Designing a minibinder against a bacterial SDR family NAD(P)-dependent oxidoreductase

Target sequence, possibly one domain of the enzyme: MNVHNNTILVTGGATGIGFELAKQFVAKGNTVVICGRRQPKLDEAKKALPQVVTVQCDVSDREQRRELYRFCTEQYPNLNILVNNAGIQRVIDFKLGESDYLDGDKEVSVNLEAPLHLTALFVPDLMKQKVSAVINVSSGLGLVPLVQAPVYSATKAAMHSFSISLRRQLKDTTVKVFEILPPIV

Starting minibinder, 65 residues: MFYEEENGVKLYYDPDDKLTQFIIGSDESKTIAFIVEFILNYDDDIDDDDSMYELFEKTKKKVNQ

Here is the predicted structure of the unmutated complex.
């Protein structure tokens, strides 16, 4: 990879690991675009890290993912690193039936469908870059599930499996694949 | 399969798939700094355990300065 002058998209980059990744990339002389669904969180991140570019995007929404892709490719044609980091975790007790499953945010859409679709959108452009990468933030919960978060754990197991398959598909291309597995807690 | 541990990062590398995995215990700055330094210095020449070990040691030295 290049040490500096990369252009990175970090989904869910306003908070947590996504923001720390954005900070470390910026500190090494890179252009970082972060997205998230909540404008106040993006504003806080921009205040703390003025070099970051912010884009409001609910990655659970297919058309908003397409709009994010168009924005990135039009404004940042040299984008060469995609970080799939956006994620949500819910406690779900299936003994409570459908109401506990359906009540809340969209784990499958955010944690799995979004990174799959964003990868399909960006990989053809990443293959045109001299050096490029996809970085998938999964979880140790994809390897050893958390009983209280069965859907979250399932989505992270799927992302782990996807990262393996993606690396094999891209082995003869300029696109590298990395997986970050945050703590089980 | 290559396994090393530094700055709260456990690094796994499968030479057949060349998927590099970073298992972390925290999101502390030093932990994420190691990952970013490693990735940015990851080169097409990284293709065996010796080259992975050299990159790991170089990254460790750089981040711990």
């Amino acid at each position: 990879m290049n040490v500096h002058n990369n252009t990175i998209l970090v989904t869910g980059g306003a908070t947590g690991i996504g923001f720390e990744l954005a900070k470390q990339f910026v500190a090494k002389g890179n252009t970082v675009v972060i997205c998230g669904r909540r404008q106040p969180k993006l504003d806080e991140a921009k205040k703390a890290l003025p070099q970051v570019v912010t884009v409001q995007c609910d990655v659970s929404d297919r058309e908003q993912r397409r709009e994010l892709y168009r924005f990135c490719t039009e404004q940042y044609p040299n984008l060469n690193i995609l970080v799939n980091n956006a994620g949500i975790q819910r406690v779900i007790d299936f003994k409570l039936g459908e109401s506990d499953y359906l009540d809340g945010d969209k784990e499958v859409s955010v944690n799995l469908e979004a990174p799959l679709h964003l990868t399909a959108l960006f990989v053809p452009d990443l293959m045109k870059q001299k050096v490029s990468a996809v970085i998938n933030v999964s979880s140790g919960l994809g390897l050893v599930p958390l009983v209280q978060a069965p859907v979250y754990s399932a989505t992270k197991a799927a992302m782990h499996s996807f990262s393996i398959s993606l690396r094999r598909q891209l082995k003869d291309t300029t696109v590298k694949v990395f997986e970050i597995l945050p703590p089980i807690v | 399969m290559f396994y090393e541990e530094e700055n709260g990062v456990k690094l796994y590398y499968d030479p057949d798939d060349k998927l590099t995995q970073f298992i972390i215990g925290s999101d502390e700055s030093k932990t994420i700094a190691f990952i970013v330094e490693f990735i940015l210095n990851y080169d097409d020449d990284i293709d065996d355990d010796d080259s992975m070990y050299e990159l790991f040691e170089k990254t460790k030295k750089k981040v711990n300065q």

The site centres on the target strand around F178 to L181 and the helices beside it. The binder's third strand pairs with it, with binder T20 and F22 making backbone hydrogen bonds along target E179 and L181. The binder's first helix lies against the target helix carrying E20, L21, Q24, F25 and K28, and the loop that follows reaches target M1 and K176. All structures and outcomes here are computed rather than measured, with effects on binding inferred from predicted complexes.

The first mutant carries K18→G and I23→V in the binder's third strand, where K18 only grazes target R167 and V177, and I23 rests on target L181. The modelled interface is essentially unchanged, and the starting design remains the running best. Glycine keeps the same faint contacts and valine loosens against target L181, which suggests that neither original side chain contributes much.

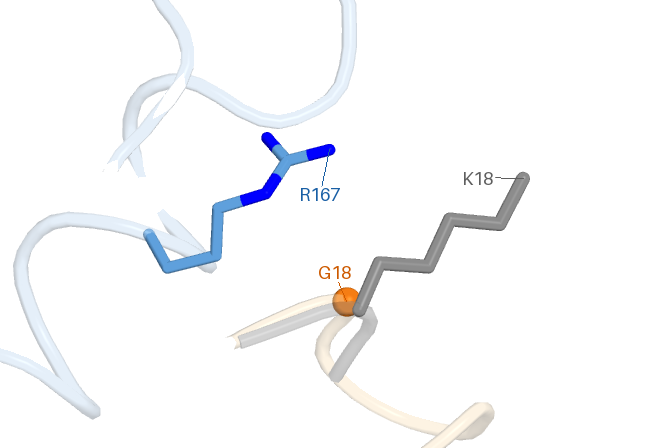
Binder K18→G beside target R167, with the old side chain in gray, the new residue in orange and the target's residues in blue. The close-ups each come from a single predicted structure, whose polar contacts are dashed; the description keeps to bonds found in a majority of the models.

The next mutant pairs S26→P, in a loop that brushes target P183, with A33→L, on the first helix just within reach of target Q24. The modelled interface deteriorates. Leucine settles against target Q24 and proline finds no lasting partner, while binder L19 and F22 lose contact with target F178. Disturbed strand packing may outweigh the gain on the helix.

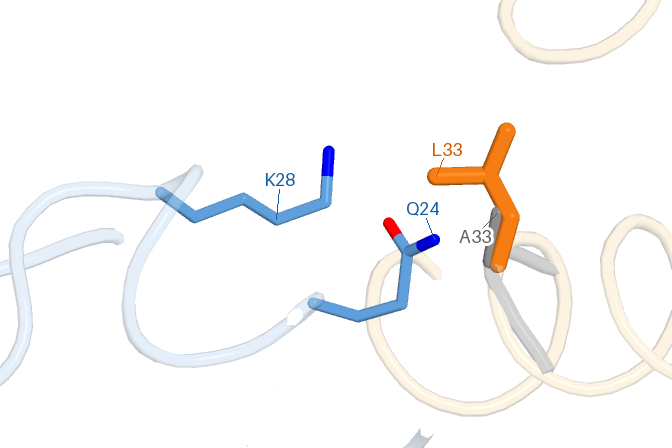
Binder A33→L with target Q24 and K28.

T20→V and I32→V come next. Binder T20 lies on target F178 and pairs its backbone with target E179; I32, on the first helix, touches target E20, L21 and Q24. The modelled interface improves, and both changes enter the running best. The valines keep the same partners, so the contacts do not explain the gain. Replacing threonine's hydroxyl with a methyl may suit the aromatic ring of F178, but neither change is tested alone.

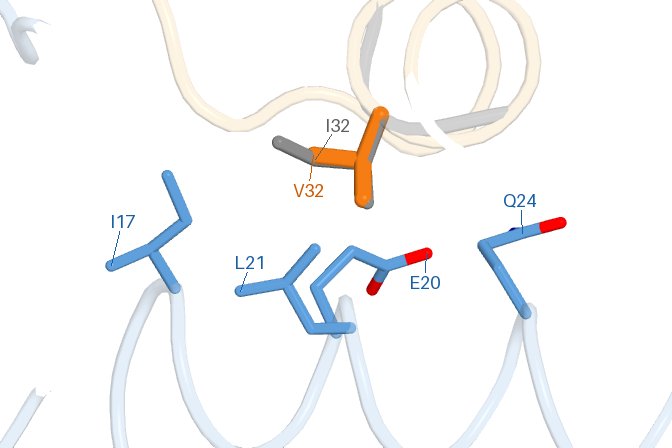
Binder I32→V among target I17, E20, L21 and Q24.

L40→A and Y42→F alter the end of the first helix and the following loop. Binder L40 sits against target V3, F25 and K28, while Y42 covers target K176 and F178 and bonds to the backbone of target M1. Here the modelled interface deteriorates. Alanine reaches only V3, and phenylalanine keeps the ring contacts but loses the M1 bond. An underfilled hydrophobic patch is a likely contributor.

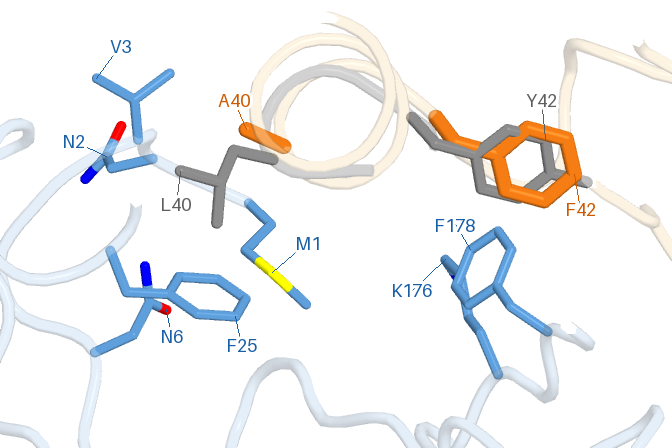
Binder L40→A and Y42→F with target M1, V3, F25, K176 and F178.

Another mutant combines K18→E, F22→I and A33→Y. In the running best, the K18 backbone bonds to target R167, the F22 ring lies on target F178 and I180, and A33 touches target Q24. The modelled interface deteriorates sharply. Glutamate adds a salt bridge to target K171 and tyrosine stays on Q24, but isoleucine retains only the backbone pairing. The missing ring may cost more than the salt bridge returns.

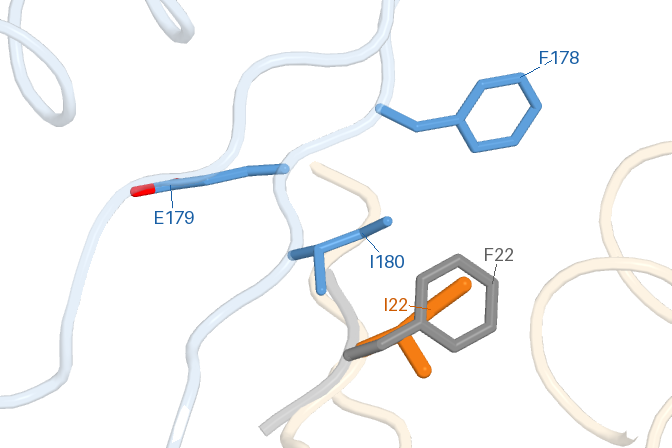
Binder F22→I opposite target F178, E179 and I180.

D17→P replaces a loop residue that forms a salt bridge with target R168, and V20→T restores threonine over target F178. A large deterioration of the modelled interface follows. Proline contacts target R167 and R168 without the salt bridge, and threonine keeps valine's partners. Proline may constrain the entry to the strand, and the hydroxyl may suit F178 less well; their effects cannot be separated.

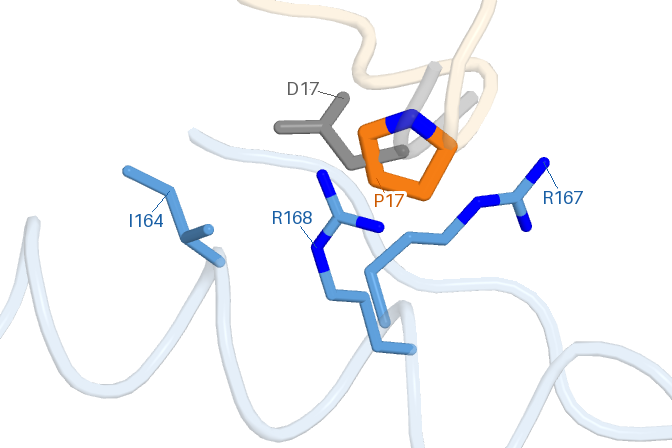
Binder D17→P near target I164, R167 and R168.

I23→A, I24→Q and L40→F are tried together. Binder I23 rests on target L181, I24 in the adjoining loop bonds to the L181 backbone and touches target P182, and L40 occupies the target's V3 and F25 patch. The modelled interface deteriorates markedly. Alanine hardly reaches L181, although glutamine adds target P183 and phenylalanine adds target M1, N6 and I81. Wider contact need not mean a better fit: the ring may crowd its patch, and glutamine brings a polar group into nonpolar surroundings.

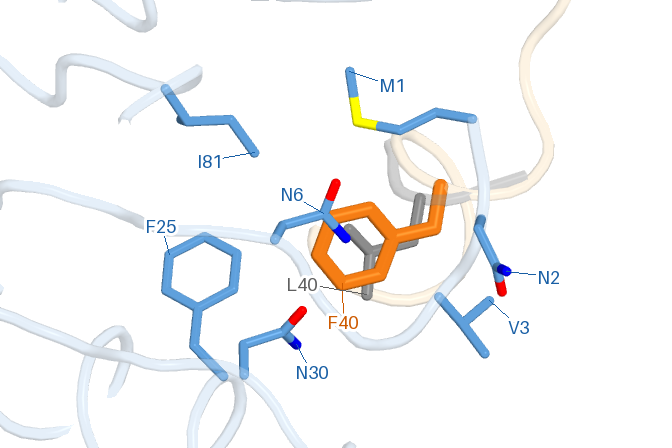
Binder L40→F with target M1, V3, N6, F25 and I81.

V20→N and I39→N put asparagine at positions that both touch target F178, with I39, on the first helix, also meeting target I135. The modelled interface deteriorates so severely that the binder cannot be reliably placed. New contacts are therefore unknown, but burying amides against a hydrophobic surface is probably unfavorable.

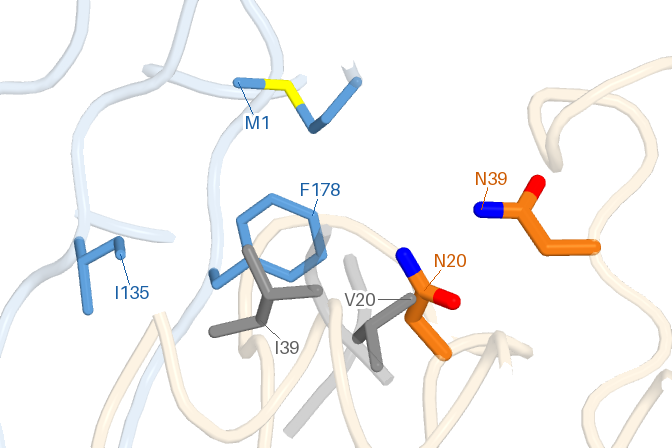
Binder V20→N and I39→N laid onto the earlier design's pose, with target M1, I135 and F178.

The next changes are D27→P, S29→A and L40→E. Binder D27 touches target I17 from the loop, S29 on the first helix hydrogen-bonds to target E20, and L40 meets target V3, F25 and K28. With these, the modelled interface deteriorates. Proline stays on I17, while alanine only skims E20. Glutamate forms a salt bridge with K28 and a hydrogen bond to target N30 but gives up V3 and F25, plausibly a poor exchange for nonpolar packing.

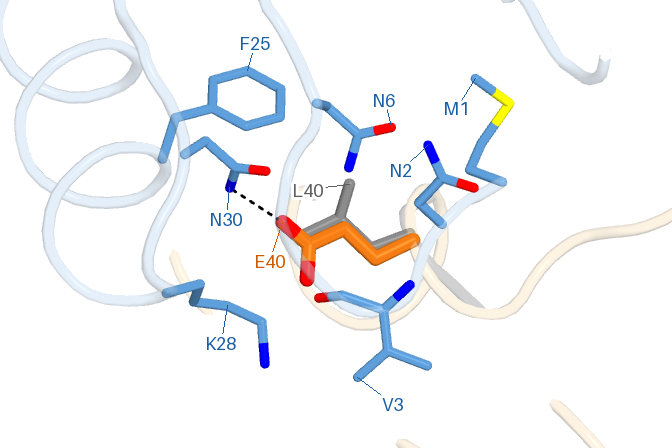
Binder L40→E with target V3, F25, K28 and N30.

F22→Y, I24→M and L40→F replace side chains that rest, respectively, on target F178 and I180, on target P182, and on target V3, F25 and K28. The modelled interface deteriorates greatly. Methionine and phenylalanine both reach additional target residues, but tyrosine keeps only its backbone bonds, and binder L19 loses target S163, V177 and F178. The added hydroxyl may be hard to accommodate, unsettling the strand.

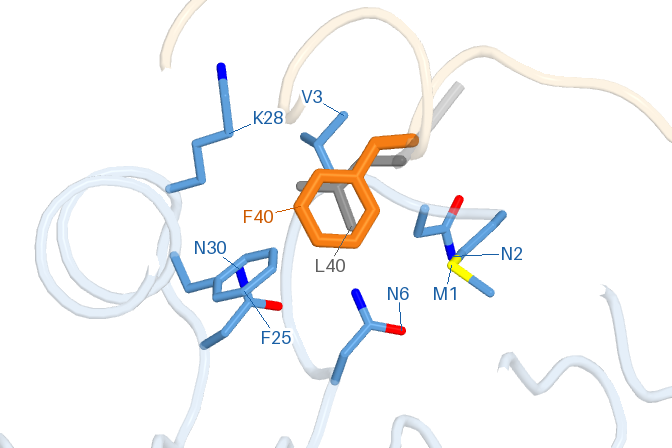
Binder L40→F with target M1, V3, F25 and K28.

F22→W enlarges the ring lying on target F178 and I180, while D27→L removes a charge beside target I17. Again the modelled interface deteriorates steeply. Leucine holds on to I17, and tryptophan keeps I180 and the backbone pairing, but both it and binder L19 lose F178. The larger ring probably cannot sit as phenylalanine does.

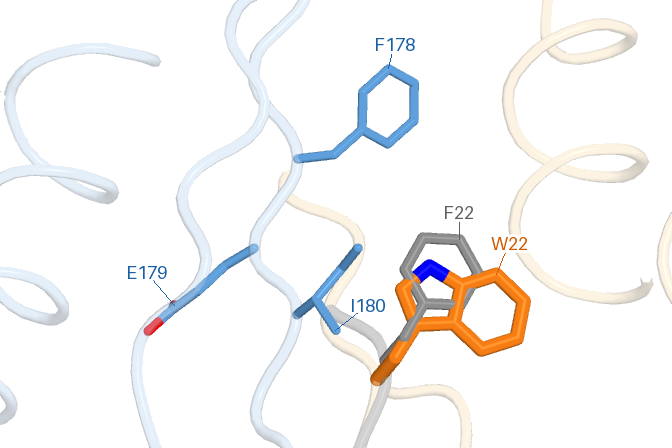
Binder F22→W opposite target F178, E179 and I180.

F22→P and I23→V change neighbors in the strand, where F22 pairs with the backbone of target E179 and L181, and I23 leans on L181. The modelled interface deteriorates heavily, and the binder shifts position. Proline only brushes target L181 to P183, and valine has no stable contact. Proline lacks the backbone NH needed for strand pairing, making it the likelier cause, especially as I23→V is tolerated in the first mutant.

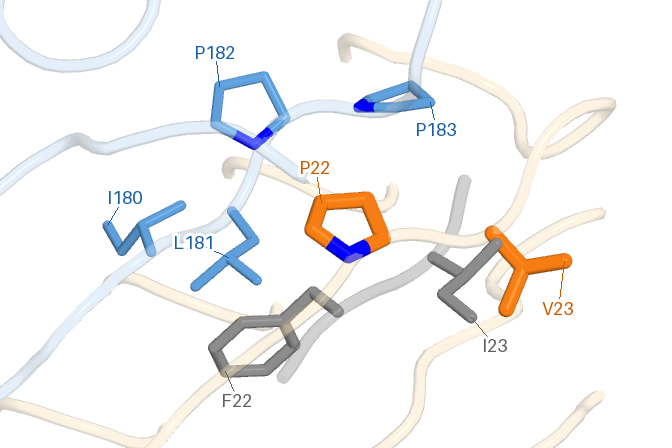
Binder F22→P and I23→V with target I180 to P183, the old binder laid onto the new pose.

I24→L, I39→T and L40→E follow. Binder I24 touches target P182, I39 meets target I135 and F178, and L40 covers target V3, F25 and K28. The deterioration of the modelled interface is large, and no trustworthy placement emerges. Making adjacent hydrophobic helix positions polar is a plausible cause, though the change at 24 may contribute.

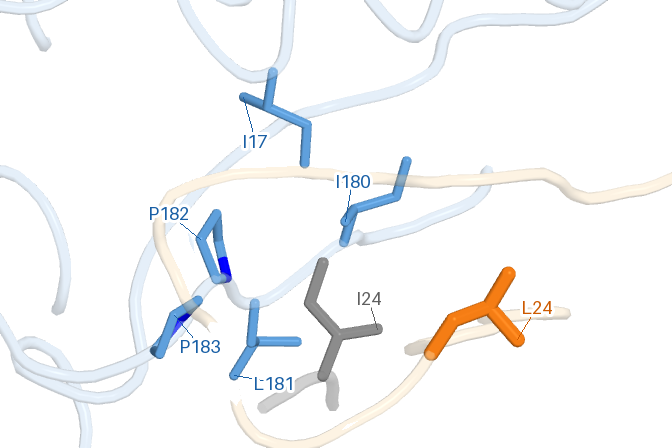
Binder I24→L laid onto the earlier design's pose, with target I17 and I180 to P183.

Another mutant has K18→A, F22→L and D43→E. Binder K18 bonds through its backbone to target R167, F22 lies on target F178 and I180, and loop residue D43 grazes target K176. The modelled interface deteriorates substantially. Alanine keeps the R167 bond and glutamate makes only slight contact with target M1. Leucine preserves the strand pairing but loses the side-chain packing, suggesting that hydrophobicity alone is not enough at 22.

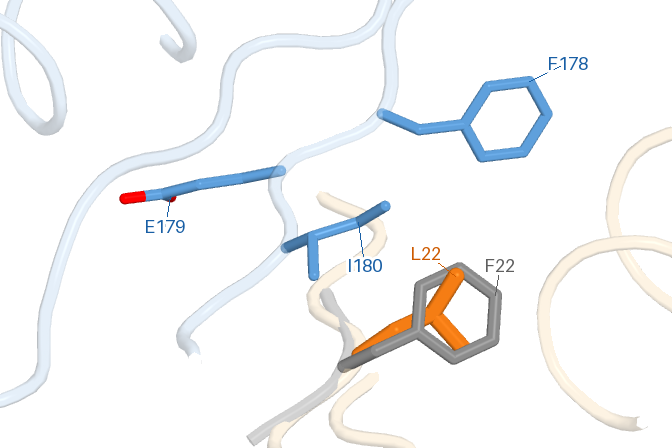
Binder F22→L opposite target F178, E179 and I180.

F22→Y returns, now with S26→A, replacing the ring on target F178 and I180 and a serine at the fringe of target P183. Once more the modelled interface deteriorates sharply. Tyrosine again makes only backbone bonds, and alanine has no steady partner. Since serine contributes so little contact, suspicion falls mainly on tyrosine, although an effect on the loop's shape remains possible.

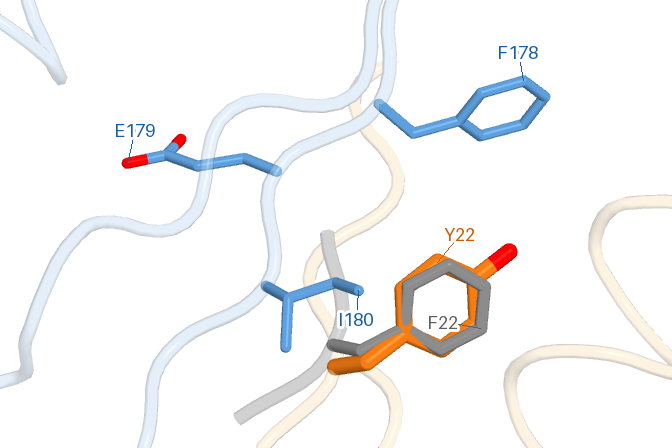
Binder F22→Y opposite target F178, E179 and I180.

L40→Y and Y42→R replace the leucine on target V3, F25 and K28 and the tyrosine on target K176 and F178. The modelled interface deteriorates drastically, leaving the binder's position uncertain. Tyrosine may be too bulky at 40, and arginine would bring a positive charge near target K176 while removing a ring from F178.

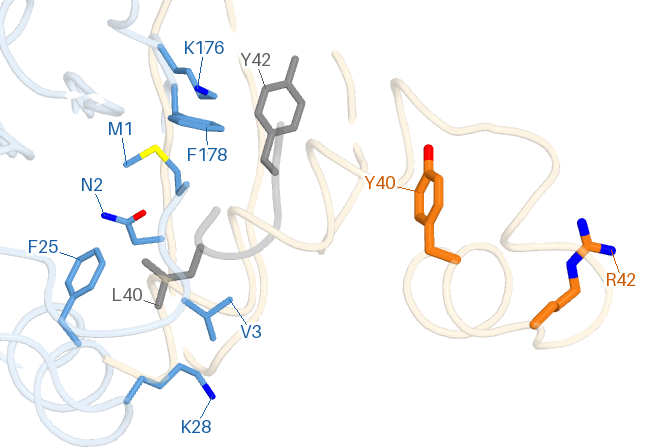
Binder L40→Y and Y42→R laid onto the earlier design's pose, with target V3, F25, K28, K176 and F178.

D17→S, I23→V and S29→K are combined next. Binder D17 forms the salt bridge to target R168, I23 rests on target L181, and S29 hydrogen-bonds to target E20. The modelled interface improves, and all three changes join the running best. Serine touches R168 without a salt bridge, valine stays on L181, and lysine lies against E20, though near the like charge of target K23. Binder K18, Q21 and I24 gain packing on target R167, E179 and I17 respectively, while some contacts lapse, including binder F22 with target I180. Lysine may complement the acidic E20, or the strand may seat better, but no single change can be credited.

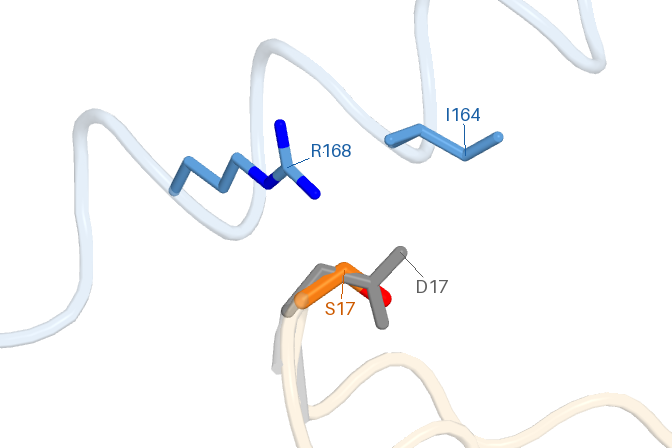
Binder D17→S near target I164 and R168.

Y42→A and K62→E are made on this new running best. Binder Y42 covers target K176 and F178, whereas K62, on the second helix, has no stable target contact. The modelled interface deteriorates strongly. Alanine keeps K176 and the backbone bond to target M1 but loses F178, and binder D44 loses a salt bridge to target R167. Glutamate also makes no steady contact, so the missing ring is the likelier explanation.

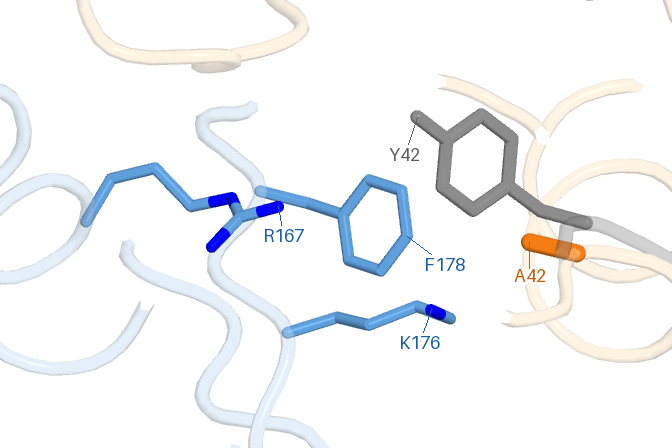
Binder Y42→A with target R167, K176 and F178.

The best design overall carries T20→V and I32→V together with D17→S, I23→V and S29→K. Its modelled interface is confidently predicted and greatly improved over the start.

Final sequence: MFYEEENGVKLYYDPDSKLVQFVIGSDEKKTVAFIVEFILNYDDDIDDDDSMYELFEKTKKKVNQ

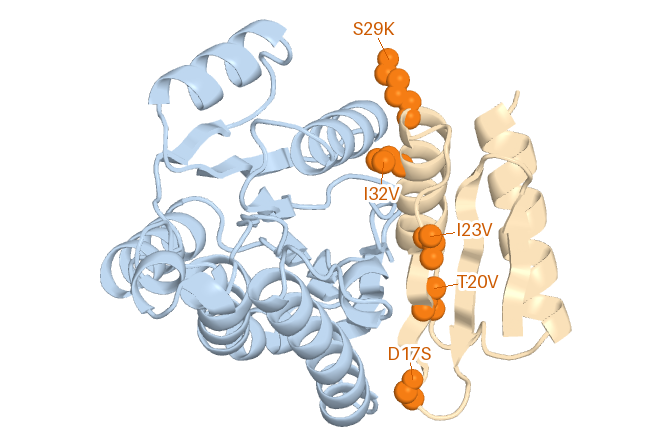
The whole final complex, with the target in pale blue, the binder in pale orange and the side chains that differ from the start as orange spheres.

The predictions favor a binder that pairs a strand with target E179 and L181 and surrounds target F178 with nonpolar or aromatic side chains, here binder L19, V20, F22, I39 and Y42. Phenylalanine is preferred at binder position 22: every replacement loses F178 and belongs to a much poorer mutant. The models also favor isoleucine at 39, tyrosine at 42, and leucine at 40 against target V3, F25 and K28. Isoleucine remains the choice at 24, beside target P182.

Other binder positions appear more flexible. The best model has serine at 17, valine at 23 and 32, and lysine at 29, and it does without the salt bridge to target R168. Because the changes come in groups, each preference is an inference. Taken together, the predictions argue against proline in the paired strand, polar residues at 20, 39 and 40, shrinking or enlarging L40, and removing the ring at 42.